# Designing a nanobody against a Planctomycetota nucleotidyl transferase domain protein

The target was a polymerase nucleotidyl transferase domain-containing protein from Planctomycetota: MPPLTEYKLLPEGVCTLTLAQVERLFGSFQRSDRRVKLYQQLSEYVTELRQAKLNVSLIVNGSFVMPAVDDPEDIDLILVLPRDWDSQADVRPFEYNLLSKRAIKRKYGFDVFVVRDGSPEEREWIAFFTQINVKWCQPPHDLPIDCKKGLVRITL

The starting binder was a nanobody: EVQLVESGGGLVQPGGSLRLSCTTSTSLSDIDKMGWYRQAPGKQRELVASIIRNGSTRYADSMKGRFTISRDNARNTVFLEMNNLTTEDTAVYYCNAKIAGNGILGTDYWGQGTQVTVSS

Folding the sequences together gives this model.
Amino acid sequence: MPPLTEYKLLPEGVCTLTLAQVERLFGSFQRSDRRVKLYQQLSEYVTELRQAKLNVSLIVNGSFVMPAVDDPEDIDLILVLPRDWDSQADVRPFEYNLLSKRAIKRKYGFDVFVVRDGSPEEREWIAFFTQINVKWCQPPHDLPIDCKKGLVRITL
Amino acid sequence: EVQLVESGGGLVQPGGSLRLSCTTSTSLSDIDKMGWYRQAPGKQRELVASIIRNGSTRYADSMKGRFTISRDNARNTVFLEMNNLTTEDTAVYYCNAKIAGNGILGTDYWGQGTQVTVSS
């Protein structure tokens, strides 16, 4: 894992981590059990994606990937489909259950934003989540207004 | 077919304020991201502000502190409050929505735009 910045953030960019590394860095108990619960939900989702052998990856975002935040609100995911995903084909039932924003929200509580690998949409969503929410620029956090953070990719 | 209708543009003096509205034909809870973009004469379209499904907002660096994006889910409306306007804010402002028709991959929809003119 790349070292944190002076603001205790991941450096700008998308770094690839294993699920075990995500657990150690972001999913461990600190001053609350919130991170443990969020990690358990993420681990369950990743396990189902692996069992389905979908050729996808996840980019993990939000305050969950900000190590200094003791009590992150939730996990936001960019779900990256293969570049050659056939958007014209009918969605099979197991694909709907694992890839649709409604099904994922219902089962795991995650907000998911789906893109194709290498698409303009992927870059737009990465740029969105690379920016710090303005609330972290206010007291007591006081991050610089133009502060950026890194994101975490989990490959399956 | 999703429709986006902007309103609230007009002529305003420097230092003034405007509020733009964008009303959608689709529930905001079903939209992945709503955004305001602007295009000044001779310039490329640029992002101003965006709001995603869970309510998180983002702003272009030059807009922070002056512009506020918000939404009213009951009215299917997204707002852009613009304060301390200068002549450099003169542009056509467009509403954008990213919506996944099949629940997986989204498509962008655009409004027709509303003119904002800042002039003394």
């Amino acid at each position: 894992m790349p070292p944190l910045t002076e603001y205790k953030l991941l450096p700008e960019g998308v770094c690839t981590l294993t699920l075990a590394q995500v657990e150690r860095l972001f999913g461990s108990f600190q001053r609350s059990d919130r991170r443990v619960k969020l990690y358990q939900q993420l681990s369950e989702y990743v396990t189902e994606l692996r069992q389905a052998k979908l050729n996808v990856s996840l980019i993990v975002n939000g305050s969950f990937v900000m190590p200094a935040v003791d009590d992150p609100e939730d996990i936001d995911l960019i779900l990256v489909l293969p570049r050659d995903w056939d958007s014209q084909a009918d969605v099979r039932p197991f694909e709907y259950n694992l890839l649709s924003k409604r099904a994922i929200k219902r089962k795991y509580g995650f907000d998911v934003f789906v893109v194709r690998d290498g698409s303009p949409e992927e870059r737009e969503w990465i740029a969105f989540f690379t920016q710090i929410n303005v609330k972290w620029c206010q007291p007591p956090h006081d991050l610089p207004i133009d502060c950026k953070k890194g994101l975490v990719r989990i490959t399956l | 077919e999703v429709q986006l209708v902007e309103s609230g543009g007009g002529l305003v003096q420097p230092g003034g304020s405007l509020r733009l509205s964008c009303t959608t034909s689709t529930s905001l809870s079903d939209i992945d991201k709503m955004g305001w973009y602007r295009q000044a004469p001779g310039k490329q379209r640029e992002l101003v502000a965006s709001i995603i499904r869970n309510g998180s907002t983002r702003y272009a660096d030059s807009m922070k502190g002056r512009f506020t994006i918000s939404r009213d889910n009951a009215r299917n409306t997204v707002f852009l409050e613009m304060n301390n306007l200068t002549t450099e804010d003169t542009a056509v402002y467009y509403c954008n929505a990213k919506i996944a028709g099949n629940g997986i991959l989204g498509t962008d929809y655009w409004g027709q735009g509303t003119q904002v003119t800042v002039s003394s």

The site centred on the target's aromatic F113, W125 and F128, flanked by basic K101 and acidic E121 and E124. All three binder CDR loops reached it. Numbering runs sequentially along each chain, not by an antibody scheme, and residues belong to the binder unless marked as the target's.

All structures and binding changes here were computed, not measured in the lab. Each step altered the working design, the best one so far.

## Step 1: S56D

S56 in CDR2 rested against target F128. With S56D in place, predicted binding stayed about level, and serine was kept.

The aspartate hydrogen-bonded to target N133 but sat near target D76, so repulsion may have cancelled the benefit.

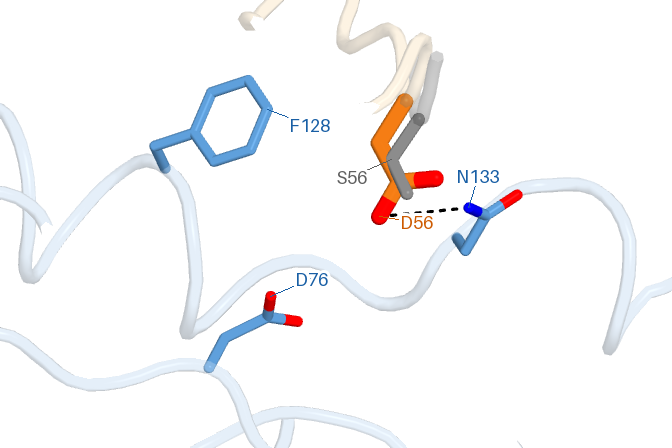
S56D beside target D76, F128 and N133, with the old side chain gray, the new one orange and target residues blue. The close-ups each come from a single predicted structure, whose polar contacts are dashed; the description keeps to bonds found in a majority of the models.

## Step 2: S56T and L105A

S56 touched target F128, while L105 in CDR3 lay against target L81, V114, V115 and R116. The binder bearing S56T and L105A was predicted to underperform the working design and was dropped.

Threonine preserved its contact, but alanine only grazed target V114 and R116. Lost hydrophobic packing is a plausible cause, although neither replacement was tested alone.

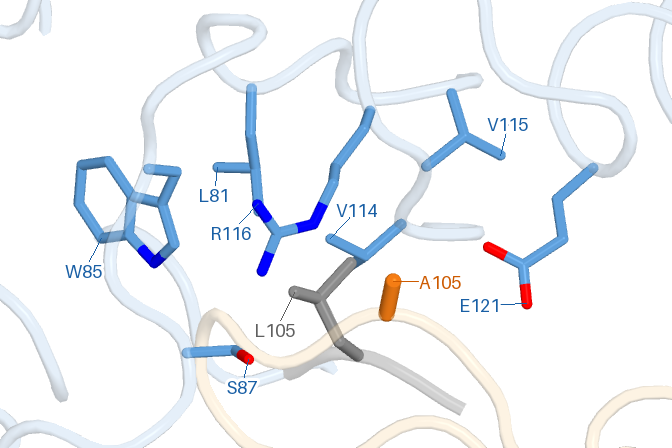
L105A with target L81, V114, V115 and R116.

## Step 3: D108S

D108 in CDR3 sat near the similarly charged target E121. The computed verdict on D108S was a probable large loss in affinity, so aspartate stayed.

Serine found no stable partner, and R53 lost its packing against target F113. Removing a repulsion might have been expected to help, and these contacts do not explain so large a loss.

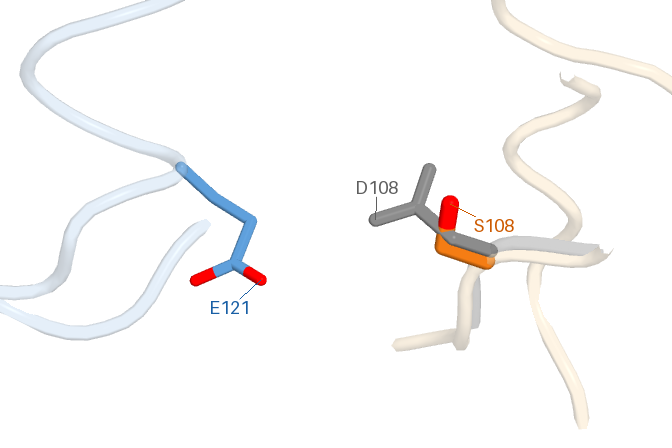
D108S with target E121.

## Step 4: R58E and D108E

R58 in CDR2 hydrogen-bonded to the backbone of target F128 and Q131, and D108 lay near target E121. In predicted binding, R58E with D108E was a large setback, and both were discarded.

The binder could no longer be placed reliably. Glutamate cannot donate arginine's hydrogen bonds, but either replacement could have been responsible.

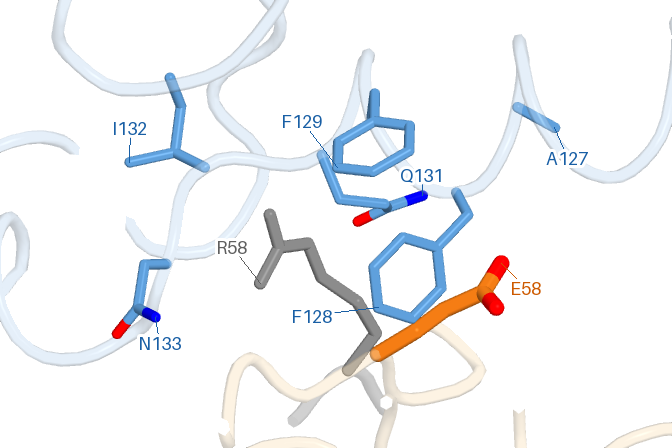
R58E with target F128, Q131 and N133.

## Step 5: K33M

K33 in CDR1 leaned on target W125. With K33M in place, predicted binding rose, and the replacement was carried forward.

Methionine touched both target W125 and F128. An uncharged, flexible side chain probably suited this aromatic surface better than lysine did.

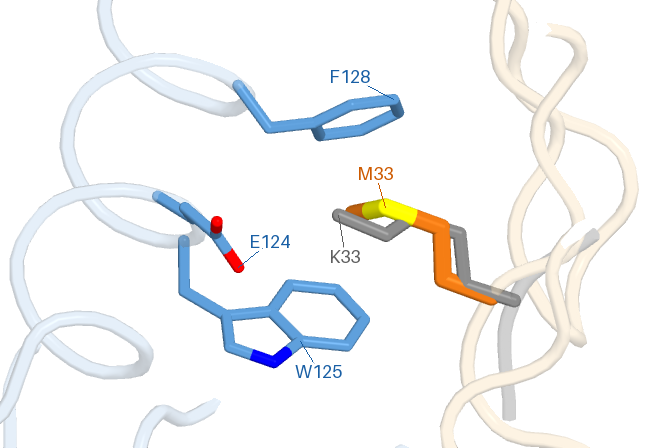
K33M with target E124, W125 and F128.

## Step 6: G103V

G103 in CDR3 lightly brushed target L99. The binder bearing G103V underperformed the working design in the prediction, so glycine remained.

Valine made no lasting contact, and D30 lost its links to target K101 and R102. The loop may have needed glycine's backbone freedom.

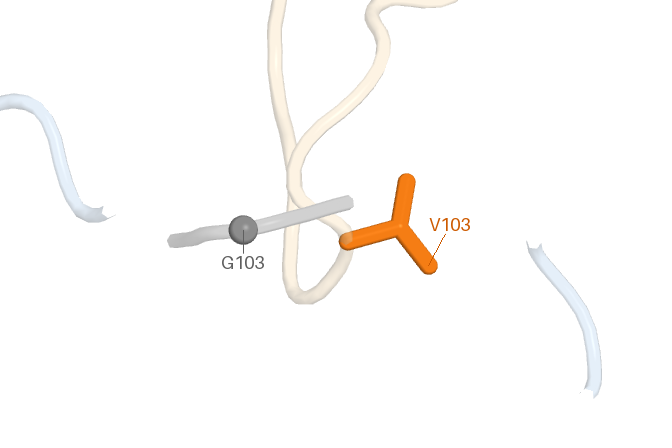
G103V, with the old binder superimposed on the new pose.

## Step 7: D32H

D32 in CDR1 formed a salt bridge with target K101 and touched target F113 and W125. The modelling pointed to a large loss in affinity for D32H, which was rejected.

No dependable pose emerged. Histidine, lacking a negative charge, presumably could not sustain the salt bridge.

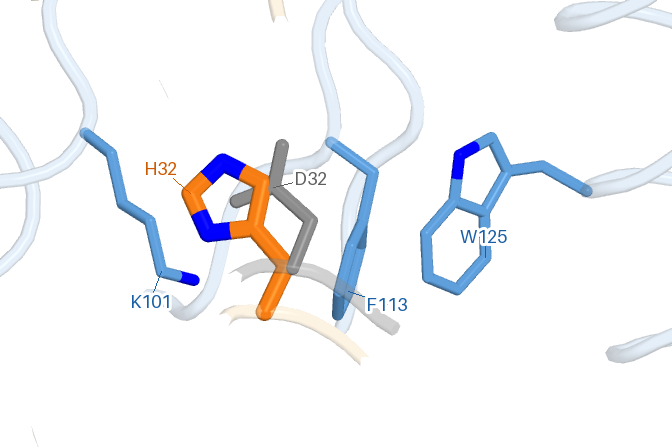
D32H with target K101, F113 and W125.

## Step 8: R58K and K98N

R58 held the target backbone at F128 and Q131, while K98 in CDR3 paired with target E124. For predicted binding, R58K with K98N was a long way backward, and neither was kept.

K58 retained some packing but no backbone hydrogen bonds, and N98 had no steady partner. Weakening both places together may have been too costly.

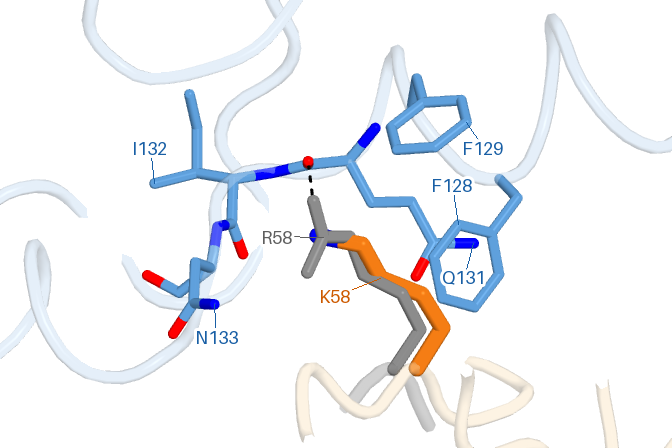
R58K with target F128, Q131 and N133.

## Step 9: Y59M and K98F

Y59 in CDR2 skimmed target Q131, and K98 formed its salt bridge with target E124. With Y59M and K98F in place, predicted binding fell sharply, leaving the working design unchanged.

Neither new side chain engaged the target steadily. The binder shifted, and D32 lost its salt bridge to target K101. Perhaps the rigid ring fitted poorly, though its effect was not isolated.

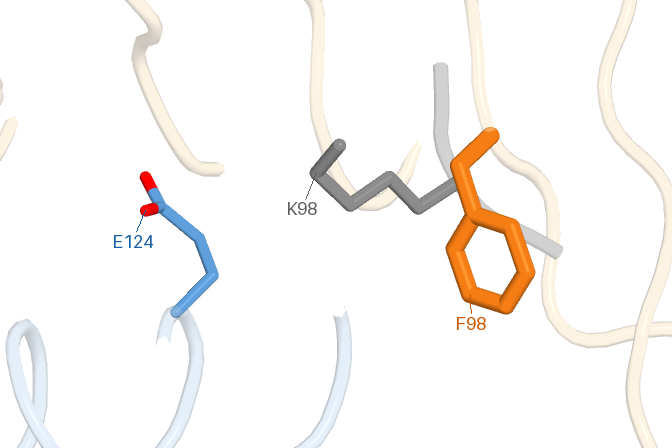
K98F with target E124.

## Step 10: S56D and K98I

S56 lay against target F128, and K98 still paired with target E124. The binder bearing S56D and K98I was predicted to outperform the working design and took its place.

Isoleucine packed against target E121, E124 and W125, and D61 gained a salt bridge to target K148. Since S56D alone had been neutral in the starting design, K98I was the likelier contributor. A compact hydrophobic side chain apparently repaid the lost salt bridge with packing that asparagine and phenylalanine had not supplied.

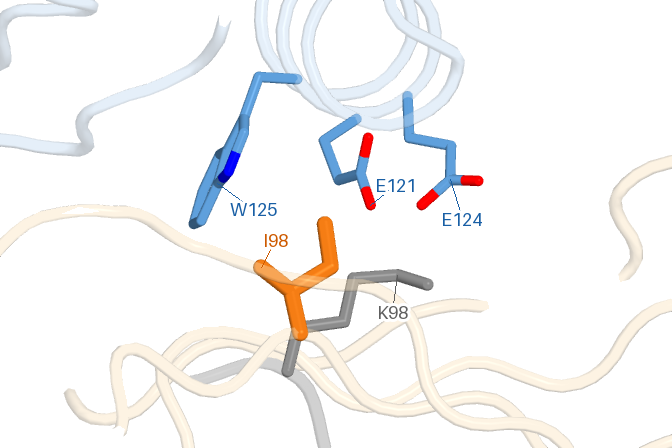
K98I with target E121, E124 and W125.

## Step 11: N96R and T107K

In CDR3, N96 just reached target E124, and T107 just reached target E121. The computed reading of N96R with T107K was a probable loss in affinity, so both were set aside.

Arginine formed a salt bridge with target E124, but lysine found no partner and D61 parted from target K148. The new charge pair seemingly did not cover losses elsewhere.

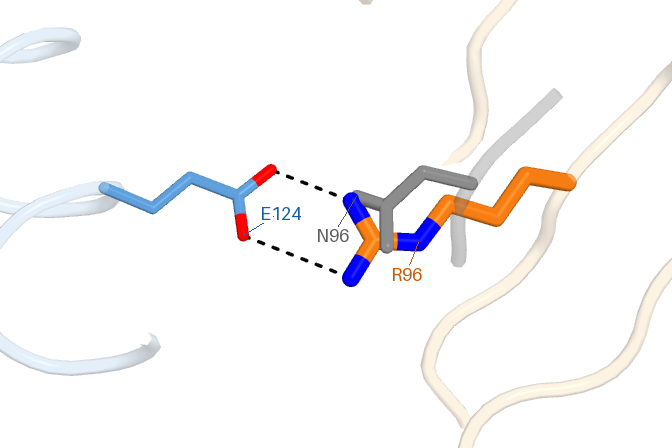
N96R with target E124.

## Step 12: S50G and T107G

S50 in CDR2 sat against target F128, and T107 grazed target E121. In modelled binding, S50G with T107G was a major step backward and was not retained.

Both glycines made only faint contact, and R58, Y59 and G103 each lost a hydrogen bond to the target. Added flexibility may have loosened both loops.

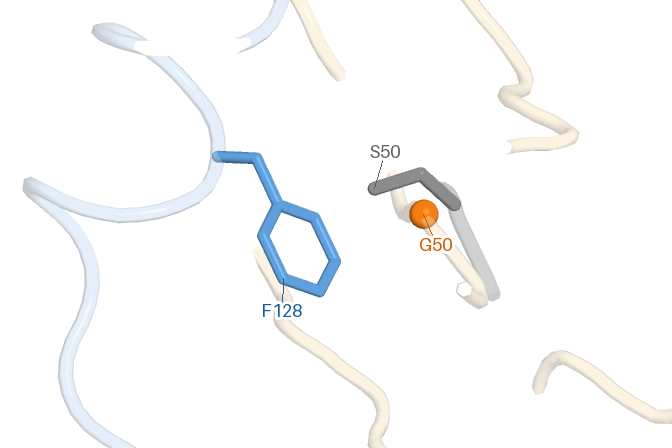
S50G with target F128.

## Step 13: I52S and N96E

I52 in CDR2 nestled against target W125 and F128, while N96 brushed target E124. With I52S and N96E in place, predicted binding dropped steeply, and the pair was discarded.

The pose was too uncertain to interpret. Stripping hydrophobic cover from the rings and placing an acid near target E124 could each have hurt.

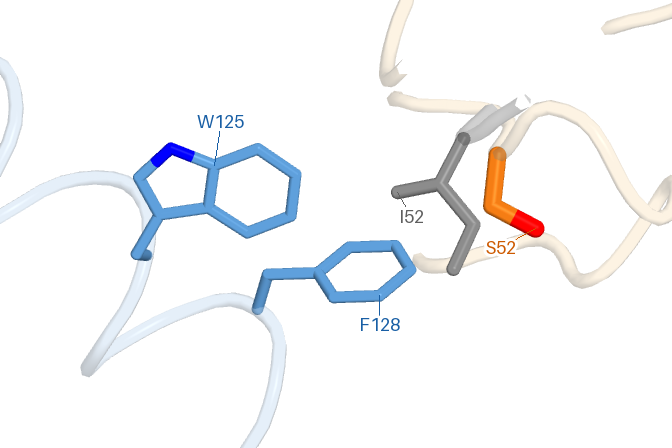
I52S with target W125 and F128.

## Step 14: R58K and D108N

R58 bonded to the backbone of target F128 and Q131. D108, near target E121 and E124, bonded to the former through its own backbone. The binder bearing R58K and D108N was predicted to perform like the working design, which stayed.

Lysine lost arginine's hydrogen bonds, while asparagine traded repulsion for hydrogen bonds to both glutamates. The effects may have offset each other.

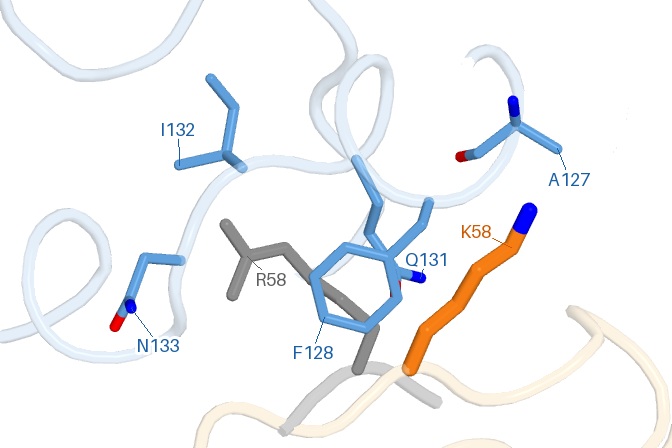
R58K with target A127, F128 and Q131.

## Step 15: G106Q and D108S

G106 in CDR3 shared a backbone hydrogen bond with target V114, and D108 faced target E121 and E124. The prediction for G106Q with D108S was a probable gain in affinity, and both were adopted.

Glutamine kept the backbone bond, packed against target F113, V114, V115, E121 and W125, and hydrogen-bonded to that tryptophan. Serine bonded to target E121, and framework Y37 to target E124, while R58 released the target backbone. Glutamine plausibly filled empty space, but the credit cannot be divided, because D108S had been tested alone only in the starting design.

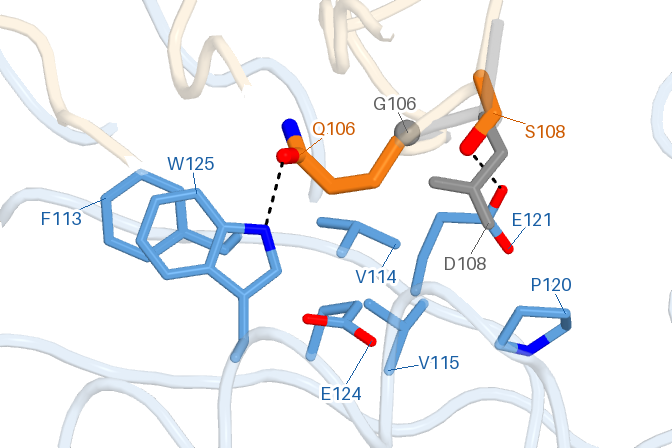
G106Q and D108S with target F113, V114, E121 and W125.

## Step 16: D32W and S108H

D32 paired with target K101, and S108 hydrogen-bonded to target E121. In predicted binding, D32W with S108H fell far behind the working design and was rejected.

Tryptophan preserved the packing but not the salt bridge, and histidine lost serine's hydrogen bonds. Bulk apparently could not substitute for these polar contacts.

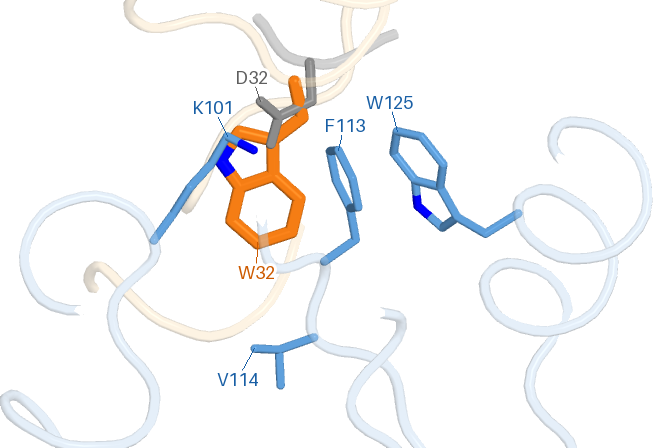
D32W with target K101, F113 and W125.

## The final design and what the target wants

The best design came from step 15. It carried K33M, S56D, K98I, G106Q and D108S, had a confidently modelled interface, and was predicted to bind far better than the start.

Its sequence was: EVQLVESGGGLVQPGGSLRLSCTTSTSLSDIDMMGWYRQAPGKQRELVASIIRNGDTRYADSMKGRFTISRDNARNTVFLEMNNLTTEDTAVYYCNAIIAGNGILQTSYWGQGTQVTVSS

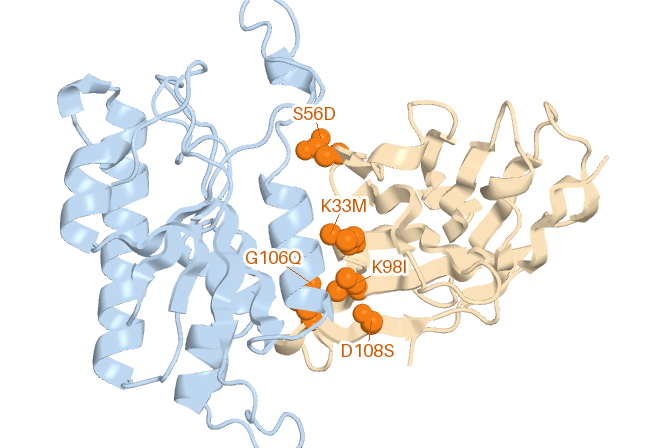
The final complex, with the target pale blue, the binder pale orange and the changed side chains as orange spheres.

The predictions favored a hydrophobic core of moderate bulk: M33 and I52 on target W125 and F128, I98 against target E121, and I104 and L105 around target V114. They also favored well-placed polar groups: an acid at 32 for target K101, glutamine at 106 reaching target W125, and arginine at 58, which finally paired with target E124. Aspartate at 56 seemed merely tolerated. Serine at 108 depended on context, costly in the starting design yet part of a later gain alongside Q106.

The predictions argued against losing the acid at 32 or putting valine at 103. Less certainly, because the replacements came in pairs, they disfavored shrinking I52 or L105, glycines at 50 and 107, either charge at 96, an acid at 58, and asparagine or phenylalanine at 98.